# Fitting a minibinder to a phage gp6-like head-tail connector protein

A protein surface that mixes exposed leucines and tyrosines with polar and charged groups sets two demands: a partner has to cover the nonpolar side chains, and it has to make up for any hydrogen bonds to water that it displaces. The largely helical site considered here, on a phage gp6-like head-tail connector protein from Bacillaceae, posed that problem for a 90-residue minibinder. All structures and outcomes were predicted from interface models, and none was measured.

Target sequence: METKTMLKEVKQYLRIEEDWTEEDQLIESMIEAGKIFIKQSTGKAFNEQNDLHKLCLSLYVAHNYENRDTYTLDKHKDLSFSLANMLTLIKYGSDENEDSQDD

Starting binder sequence: SEIREAMREFYEMTDRNIEANTDHLDAVRTVLRNLFGDLEYFQEERDELRAAGDDPEGLQEARDMIALLRRVIRKVQRHIRRLEREQANN

Predicted starting complex, target first:
Amino acid sequence: METKTMLKEVKQYLRIEEDWTEEDQLIESMIEAGKIFIKQSTGKAFNEQNDLHKLCLSLYVAHNYENRDTYTLDKHKDLSFSLANMLTLIKYGSDENEDSQDD
Amino acid sequence: SEIREAMREFYEMTDRNIEANTDHLDAVRTVLRNLFGDLEYFQEERDELRAAGDDPEGLQEARDMIALLRRVIRKVQRHIRRLEREQANN
């Protein structure tokens, strides 16, 4: 259920119709890569209830989806400052949901 | 664009939340540095659009983003000054 929720939200973000499923497996793999990237960059597990986490993931996937043909990085060069700031605030921000992970 | 909309949403979230988000001074300083990077980007875009004179909607959008960024930068700078004062008192 969690993966399907993020898939739907990311497809909406990319303006891909819900019933156009040809790229679903590709997008799901980018979503999983994005969750790993956030965890490795911040030490925080992805939290789909956190708006900043979801925005960061959506930006990550949009960037990789639009740049899968390799030559679009230049039109998104300002992306690196915003992504870096999102990761910084995830890493050092308030840990509302992170403080409850004693399992 | 979707990227530009995400950036605006992020700036608005930062404006609302930065003072409660973190008290880590070096992290907030990093955020400020990157916000100045974004500001420079939009100032260059504004200057190019003004010189070209053929996209008044784009020019206004760049001006609006610059204004939003300046507001956020002022808030982040205020937060940094508060944190620096707190460290000096220790």

The binder's first helix ran from target Tyr13 and Arg15 across Leu59, Leu55 and Leu52 to Leu89. The following loop met target Tyr92, and the second helix returned past target Thr88, Asn85 and Phe81. Each step below altered the binder and was compared with the baseline, the best design up to that point.

Step 1. Aspartate went in place of His24, a loop residue resting on target Tyr92. The replacement was predicted to be strongly deleterious, and the starting design remained the baseline. No reliable bound arrangement emerged, but a short, negatively charged side chain was plausibly a poor substitute for a ring against tyrosine.

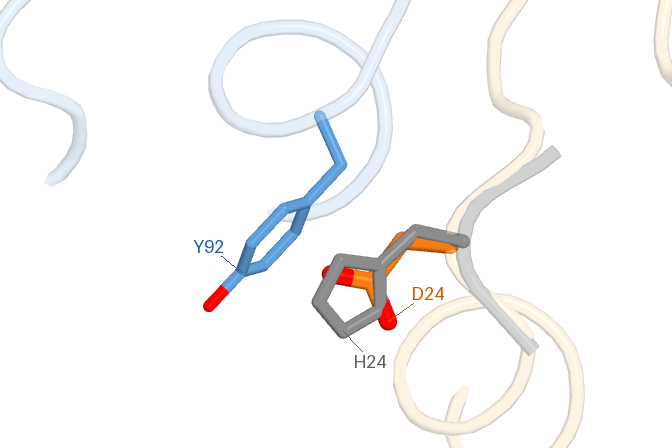
Aspartate (orange) in place of His24 (gray), laid onto the earlier pose, with target Tyr92 (blue). In every panel, a dashed line is a polar contact in that particular model; the description keeps to bonds found in a majority of the models.

Step 2. Alanine was put in place of Glu2, which had packed and made a backbone hydrogen bond with target Tyr13, formed a salt bridge with Arg15, and sat near the like-charged Glu66. This was predicted to be beneficial and became the baseline. Ala2 lay against target Tyr13 and Leu14, its backbone now bonding to Glu66. Relief of the repulsion between glutamates may have outweighed the lost salt bridge.

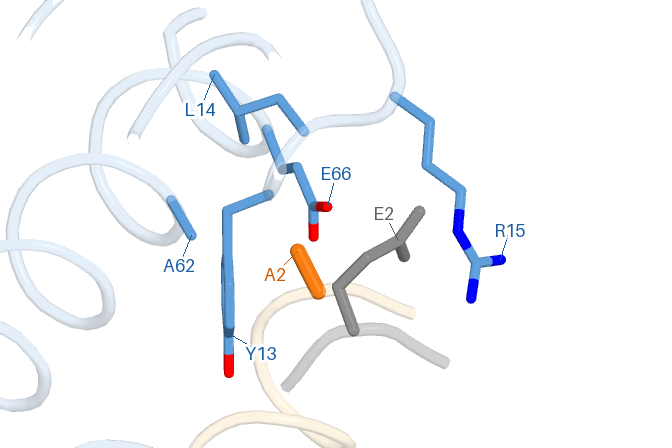
Alanine in place of Glu2, with target Tyr13, Leu14, Arg15 and Glu66.

Step 3. Lysine in place of Glu9 was combined with threonine in place of Met13. On the first helix, the glutamate had touched target Leu55, and the methionine target Asp51 and Leu52. The pair was predicted to be deleterious and was dropped. Lys9 still reached target Leu55, but Thr13 had no lasting contact, and binder Asn17 met target Leu52 instead. Lost methionine packing was a possible cause, though the charge reversal could also have mattered.

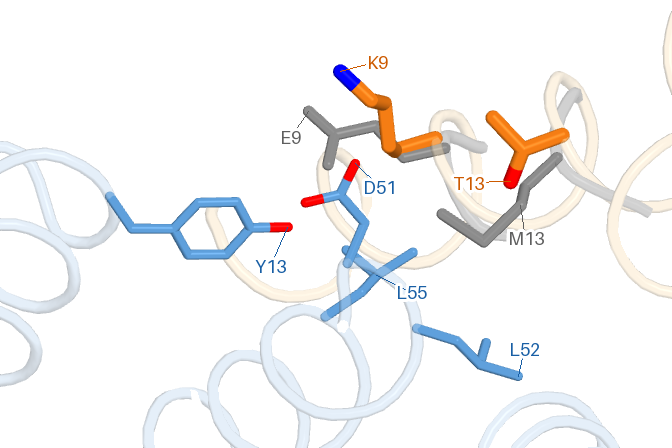
Lysine in place of Glu9 and threonine in place of Met13, with target Asp51, Leu52 and Leu55.

Step 4. On the second helix, tyrosine stood in place of Thr30, which had only grazed target Asn85 and Thr88. The predicted effect was neutral, leaving the baseline unchanged. Tyr30 packed against target Ala84 and Thr88, but extra contact at this edge of the interface apparently added little.

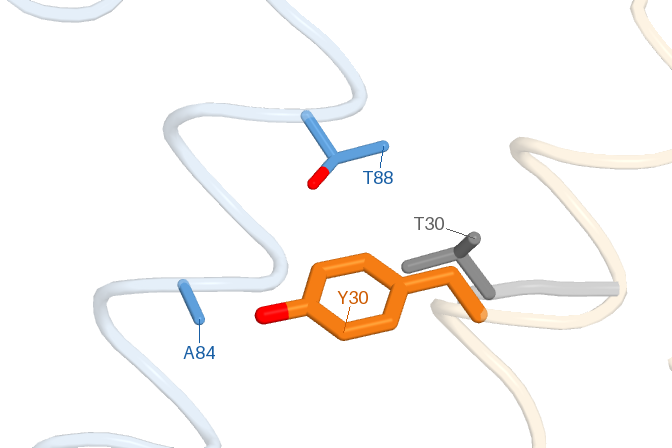
Tyrosine in place of Thr30, with target Ala84 and Thr88.

Step 5. Serine went in place of Ala2, and tryptophan in place of Asn34. The alanine had contacted target Tyr13, Leu14 and Glu66, while the asparagine had lain against target Phe81 and hydrogen-bonded to Asn85. Together they were predicted to be severely deleterious, and neither was kept. The binder could not be placed with confidence. A bulky indole may have crowded the site and removed a hydrogen bond, although its effect could not be separated from the serine's.

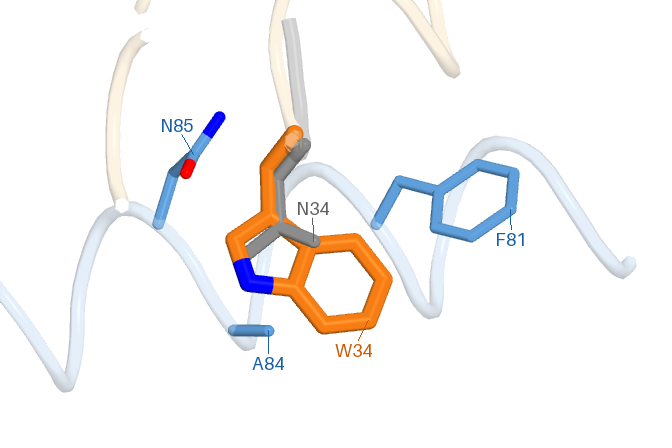
Tryptophan in place of Asn34, with target Phe81, Ala84 and Asn85.

Step 6. This variant carried aspartate in place of Glu5, the salt-bridge partner of target Arg15, and leucine in place of Ile18, which had touched target Leu89. The combination was predicted to be deleterious, so the baseline held. Asp5 kept the salt bridge, but Leu18 made no stable contact, and binder Asn21 also left target Leu89. Uncovering that leucine was a likely cost, with a contribution from the shorter acid still possible.

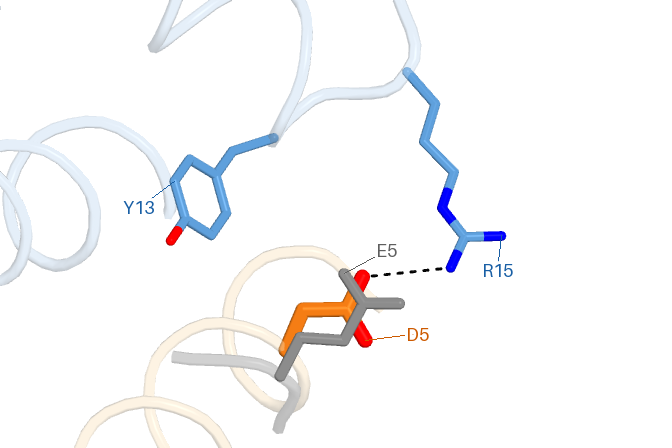
Aspartate in place of Glu5, with target Tyr13 and Arg15.

Step 7. Isoleucine was tried in place of Phe10, whose ring had sat centrally among target Leu52, Asn85, Met86 and Leu89. Predicted to be strongly deleterious, it was discarded. The model gave no trustworthy complex. Although isoleucine is also hydrophobic, its shorter, branched shape probably could not span the space that the ring had filled.

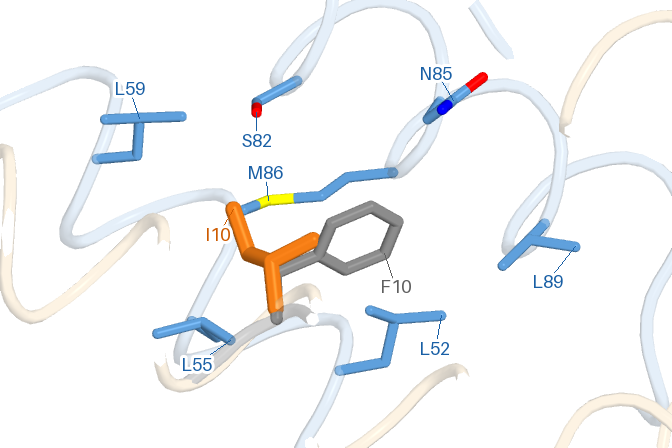
Isoleucine in place of Phe10, laid onto the earlier pose, with target Leu52, Asn85, Met86 and Leu89.

Step 8. Histidine went in place of Ile3, which in the baseline lay along target Leu59, Ala62, His63 and Glu66. The change was predicted to be deleterious, and isoleucine stayed. His3 hydrogen-bonded to target Glu66 and touched Leu79 but gave up Leu59, Ala62 and His63. The new polar bond seemingly did not repay the lost nonpolar packing.

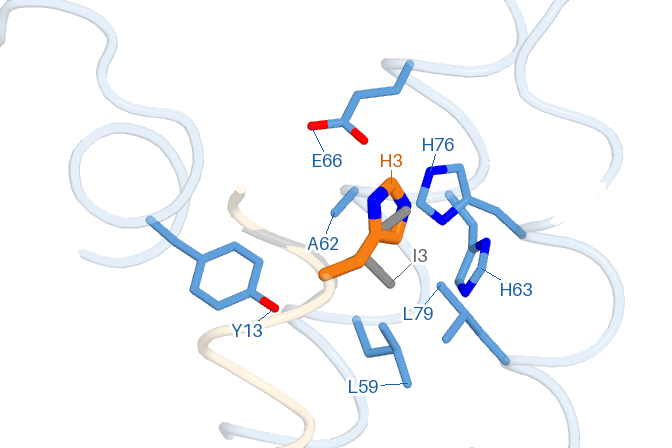
Histidine in place of Ile3, with target Leu59, Ala62, His63, Glu66 and Leu79.

Step 9. Arginine was put in place of Glu5, reversing the charge of the residue paired with target Arg15. The replacement was predicted to be beneficial and entered the baseline. Arg5 packed against target Tyr13 and Arg15 and hydrogen-bonded with Tyr13, including its backbone. These contacts may have outweighed the proximity of like charges, a result that charge alone would not have suggested.

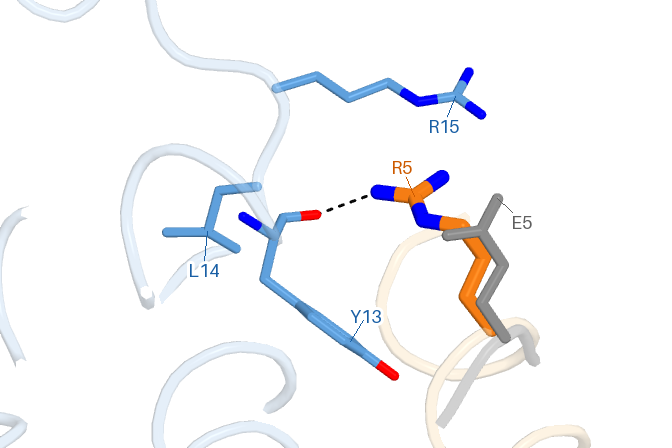
Arginine in place of Glu5, with target Tyr13, Leu14 and Arg15.

Step 10. Aspartate stood in place of Glu9, which by now hydrogen-bonded to target Tyr13 as well as touching Leu55. This was predicted to be neutral and was not adopted. Asp9 preserved both interactions, although the backbones of binder Arg5 and Ala6 lost their bonds to target Tyr13. Either acid appeared long enough for this position.

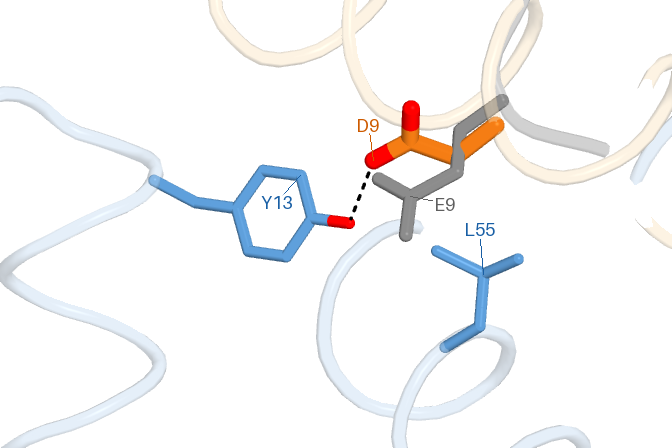
Aspartate in place of Glu9, with target Tyr13 and Leu55.

Step 11. The second helix received glutamine in place of Leu35, which had brushed target Asn85, and threonine in place of Tyr41, which had leaned on target Asp78. A deleterious effect was predicted, and the baseline stood. Gln35 remained marginal, Thr41 found no steady partner, and binder Ile18 lost contact with target Leu89. Reduced packing may have been responsible, through either replacement or both.

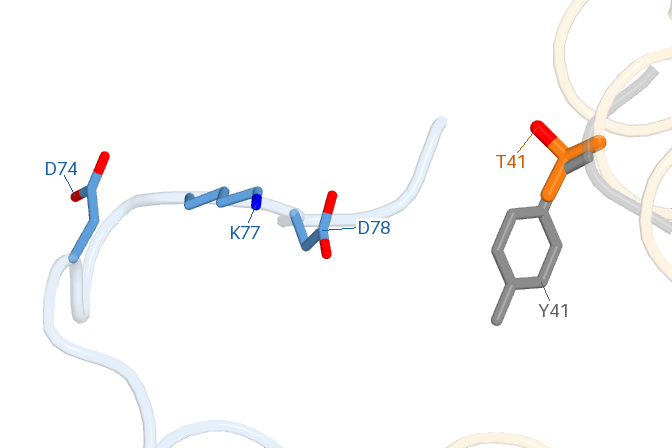
Threonine in place of Tyr41, with target Asp74, Lys77 and Asp78.

Step 12. Histidines went in place of both Val31 and Asp38. The valine had nestled against target Asn85, Thr88 and Leu89, with a backbone bond to Asn85, and the aspartate had hydrogen-bonded to target Ser82. The pair was predicted to be highly deleterious and was set aside. With no dependable model of the complex, crowding at position 31 and a lost bond at position 38 both remained possible explanations.

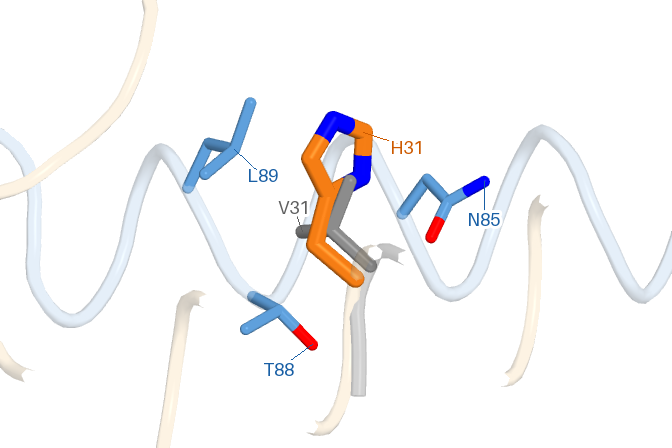
Histidine in place of Val31, with target Asn85, Thr88 and Leu89.

Step 13. Isoleucine was tried in place of Ala6, which had touched target Tyr13 and Leu59 and bonded to Tyr13 through its backbone. Predicted to be beneficial, it was carried forward. Ile6 kept both neighbours and also reached target Leu55 and Ser58, probably filling space that a methyl group had left open. Elsewhere, binder Asp38 gained contact with target Phe81, while binder Tyr41 parted from target Asp78.

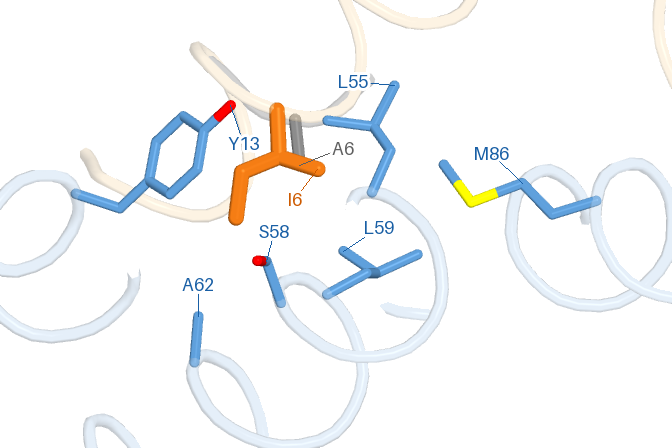
Isoleucine in place of Ala6, with target Tyr13, Leu55, Ser58 and Leu59.

Step 14. Asparagine went in place of Phe10, then surrounded by target Leu52, Ser82, Asn85, Met86 and Leu89. The predicted effect was severely deleterious, and phenylalanine was retained. No convincing bound structure was obtained. A small polar amide presumably supplied neither the reach nor the nonpolar surface of the ring, consistent with the result for isoleucine in step 7.

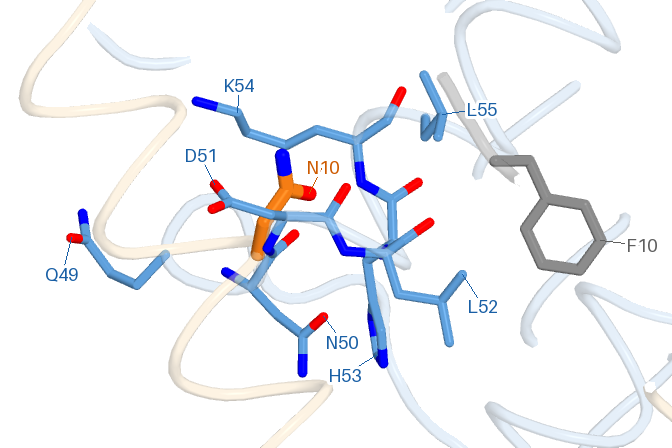
Asparagine in place of Phe10, laid onto the earlier pose, with target Asp51, Leu52 and Leu55.

Step 15. Glutamine was put in place of Leu35, this time alone, where the leucine had just skimmed target Asn85. It was predicted to be deleterious and was not kept. Gln35 hardly touched that residue either, while binder Asn21 and Asp38 lost hydrogen bonds to the backbones of target Ser94 and Phe81, respectively. The direct contacts did not explain the result, which may have reflected a shift in how the binder sat. Glutamine could therefore have contributed in step 11 too.

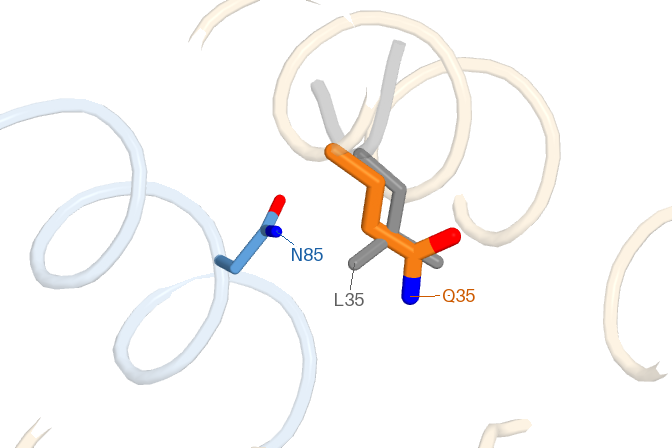
Glutamine in place of Leu35, with target Asn85.

Step 16. Isoleucine stood in place of Val31, the residue fitted against target Asn85, Thr88 and Leu89. The replacement was predicted to be deleterious, so valine remained. Ile31 made the same contacts, but binder Asn21 no longer reached target Leu89. Even one added carbon may have disturbed the neighbours in an already filled space.

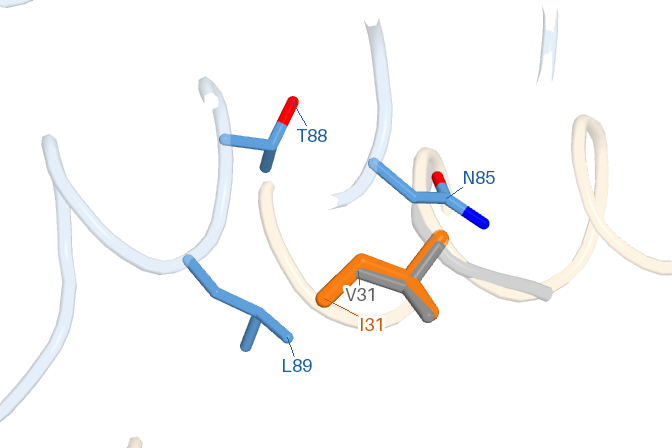
Isoleucine in place of Val31, with target Asn85, Thr88 and Leu89.

Step 17. In the loop, isoleucine went in place of Thr22, which had hydrogen-bonded to the backbone of target Tyr92. The prediction was neutral, and the baseline did not change. Ile22 packed against target Leu89, Tyr92 and Gly93, while binder Asn21 lost its contact with target Leu89. The new nonpolar packing seemed roughly to balance what was given up.

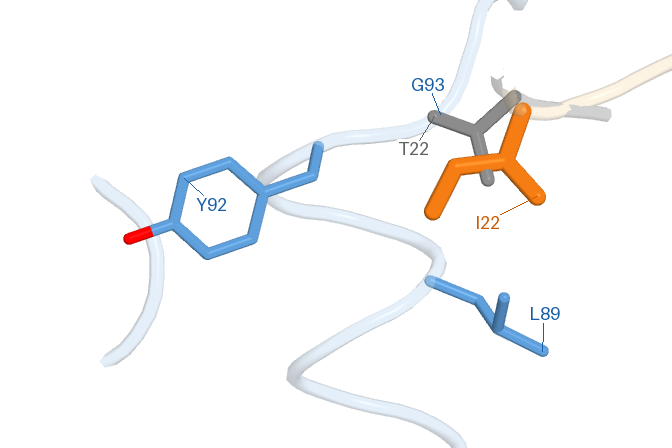
Isoleucine in place of Thr22, with target Leu89, Tyr92 and Gly93.

Step 18. Glycine was tried in place of Thr30, which had made only glancing contact with target Asn85 and Thr88. This was predicted to be neutral, and threonine stayed. Gly30 scarcely met target Asn85. Since tyrosine had also made little difference, the side chain here probably contributed little to the interface.

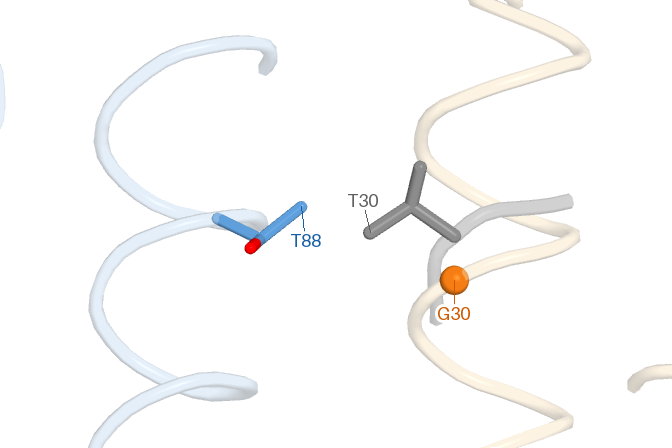
Glycine in place of Thr30, with target Thr88.

Step 19. Glutamate in place of Arg5 was combined with threonine in place of Leu35. The arginine had bonded to the backbone of target Tyr13 and lain against the like-charged Arg15, while the leucine had grazed target Asn85. The pair was predicted to be beneficial and became the baseline. Glu5 regained the salt bridge with target Arg15 and packed against Tyr13. Thr35 hydrogen-bonded to target Asn85, as did binder Tyr11, which left target Ser82. Because arginine had been favored in step 9, the bonds around Asn85 were a plausible source of the gain, but threonine was never tested alone.

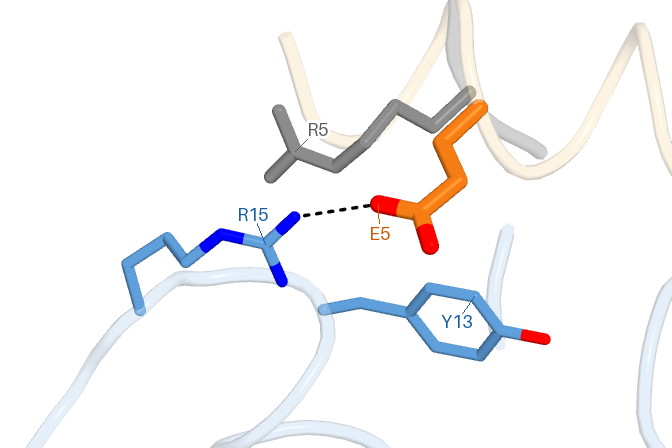
Glutamate in place of Arg5, with target Tyr13 and Arg15.

The design from step 19 was the best overall and was predicted to be far better than the start, with a confidently modelled interface. It carried alanine in place of Glu2, isoleucine in place of Ala6 and threonine in place of Leu35, while position 5 had returned to glutamate.

Final binder sequence: SAIREIMREFYEMTDRNIEANTDHLDAVRTVLRNTFGDLEYFQEERDELRAAGDDPEGLQEARDMIALLRRVIRKVQRHIRRLEREQANN

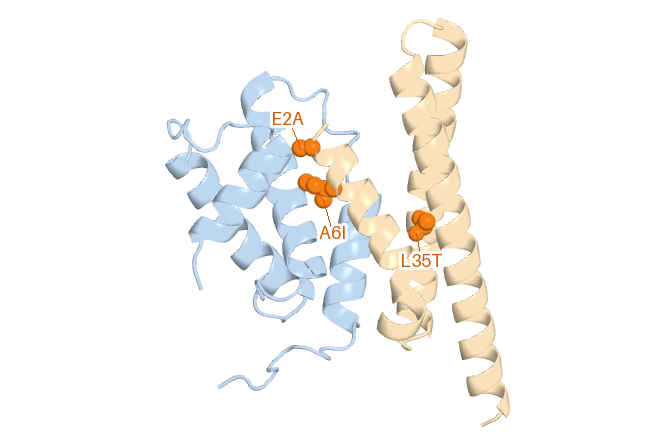
The final complex, with the target in pale blue, the binder in pale orange and side chains that differ from the start as orange spheres.

Against this target, the predictions favored a nonpolar stripe along the binder's first helix. Phe10 supplied an aromatic ring among target Leu52, Met86 and Leu89, and isoleucines at positions 3 and 6 covered the patch around target Leu59. Binder Met13 and Ile18 extended the stripe, though both were changed only in pairs. Elsewhere on the binder, the predictions preferred compact valine at position 31, the His24 ring against target Tyr92, and small, uncharged alanine at position 2 near target Glu66.

The favored design also offered hydrogen-bond partners to target Asn85 through binder Tyr11, Asn34 and Thr35, and to target Ser82 through binder Asp38, although their separate contributions were unresolved. Binder positions 22 and 30 tolerated quite different side chains, position 9 accepted either acid, and position 5 could accommodate glutamate or arginine. The predictions argued against shrinking Phe10, enlarging Val31, placing an acid at position 2 or 24, putting glutamine at position 35, or trading the packing of Ile3 for a polar contact.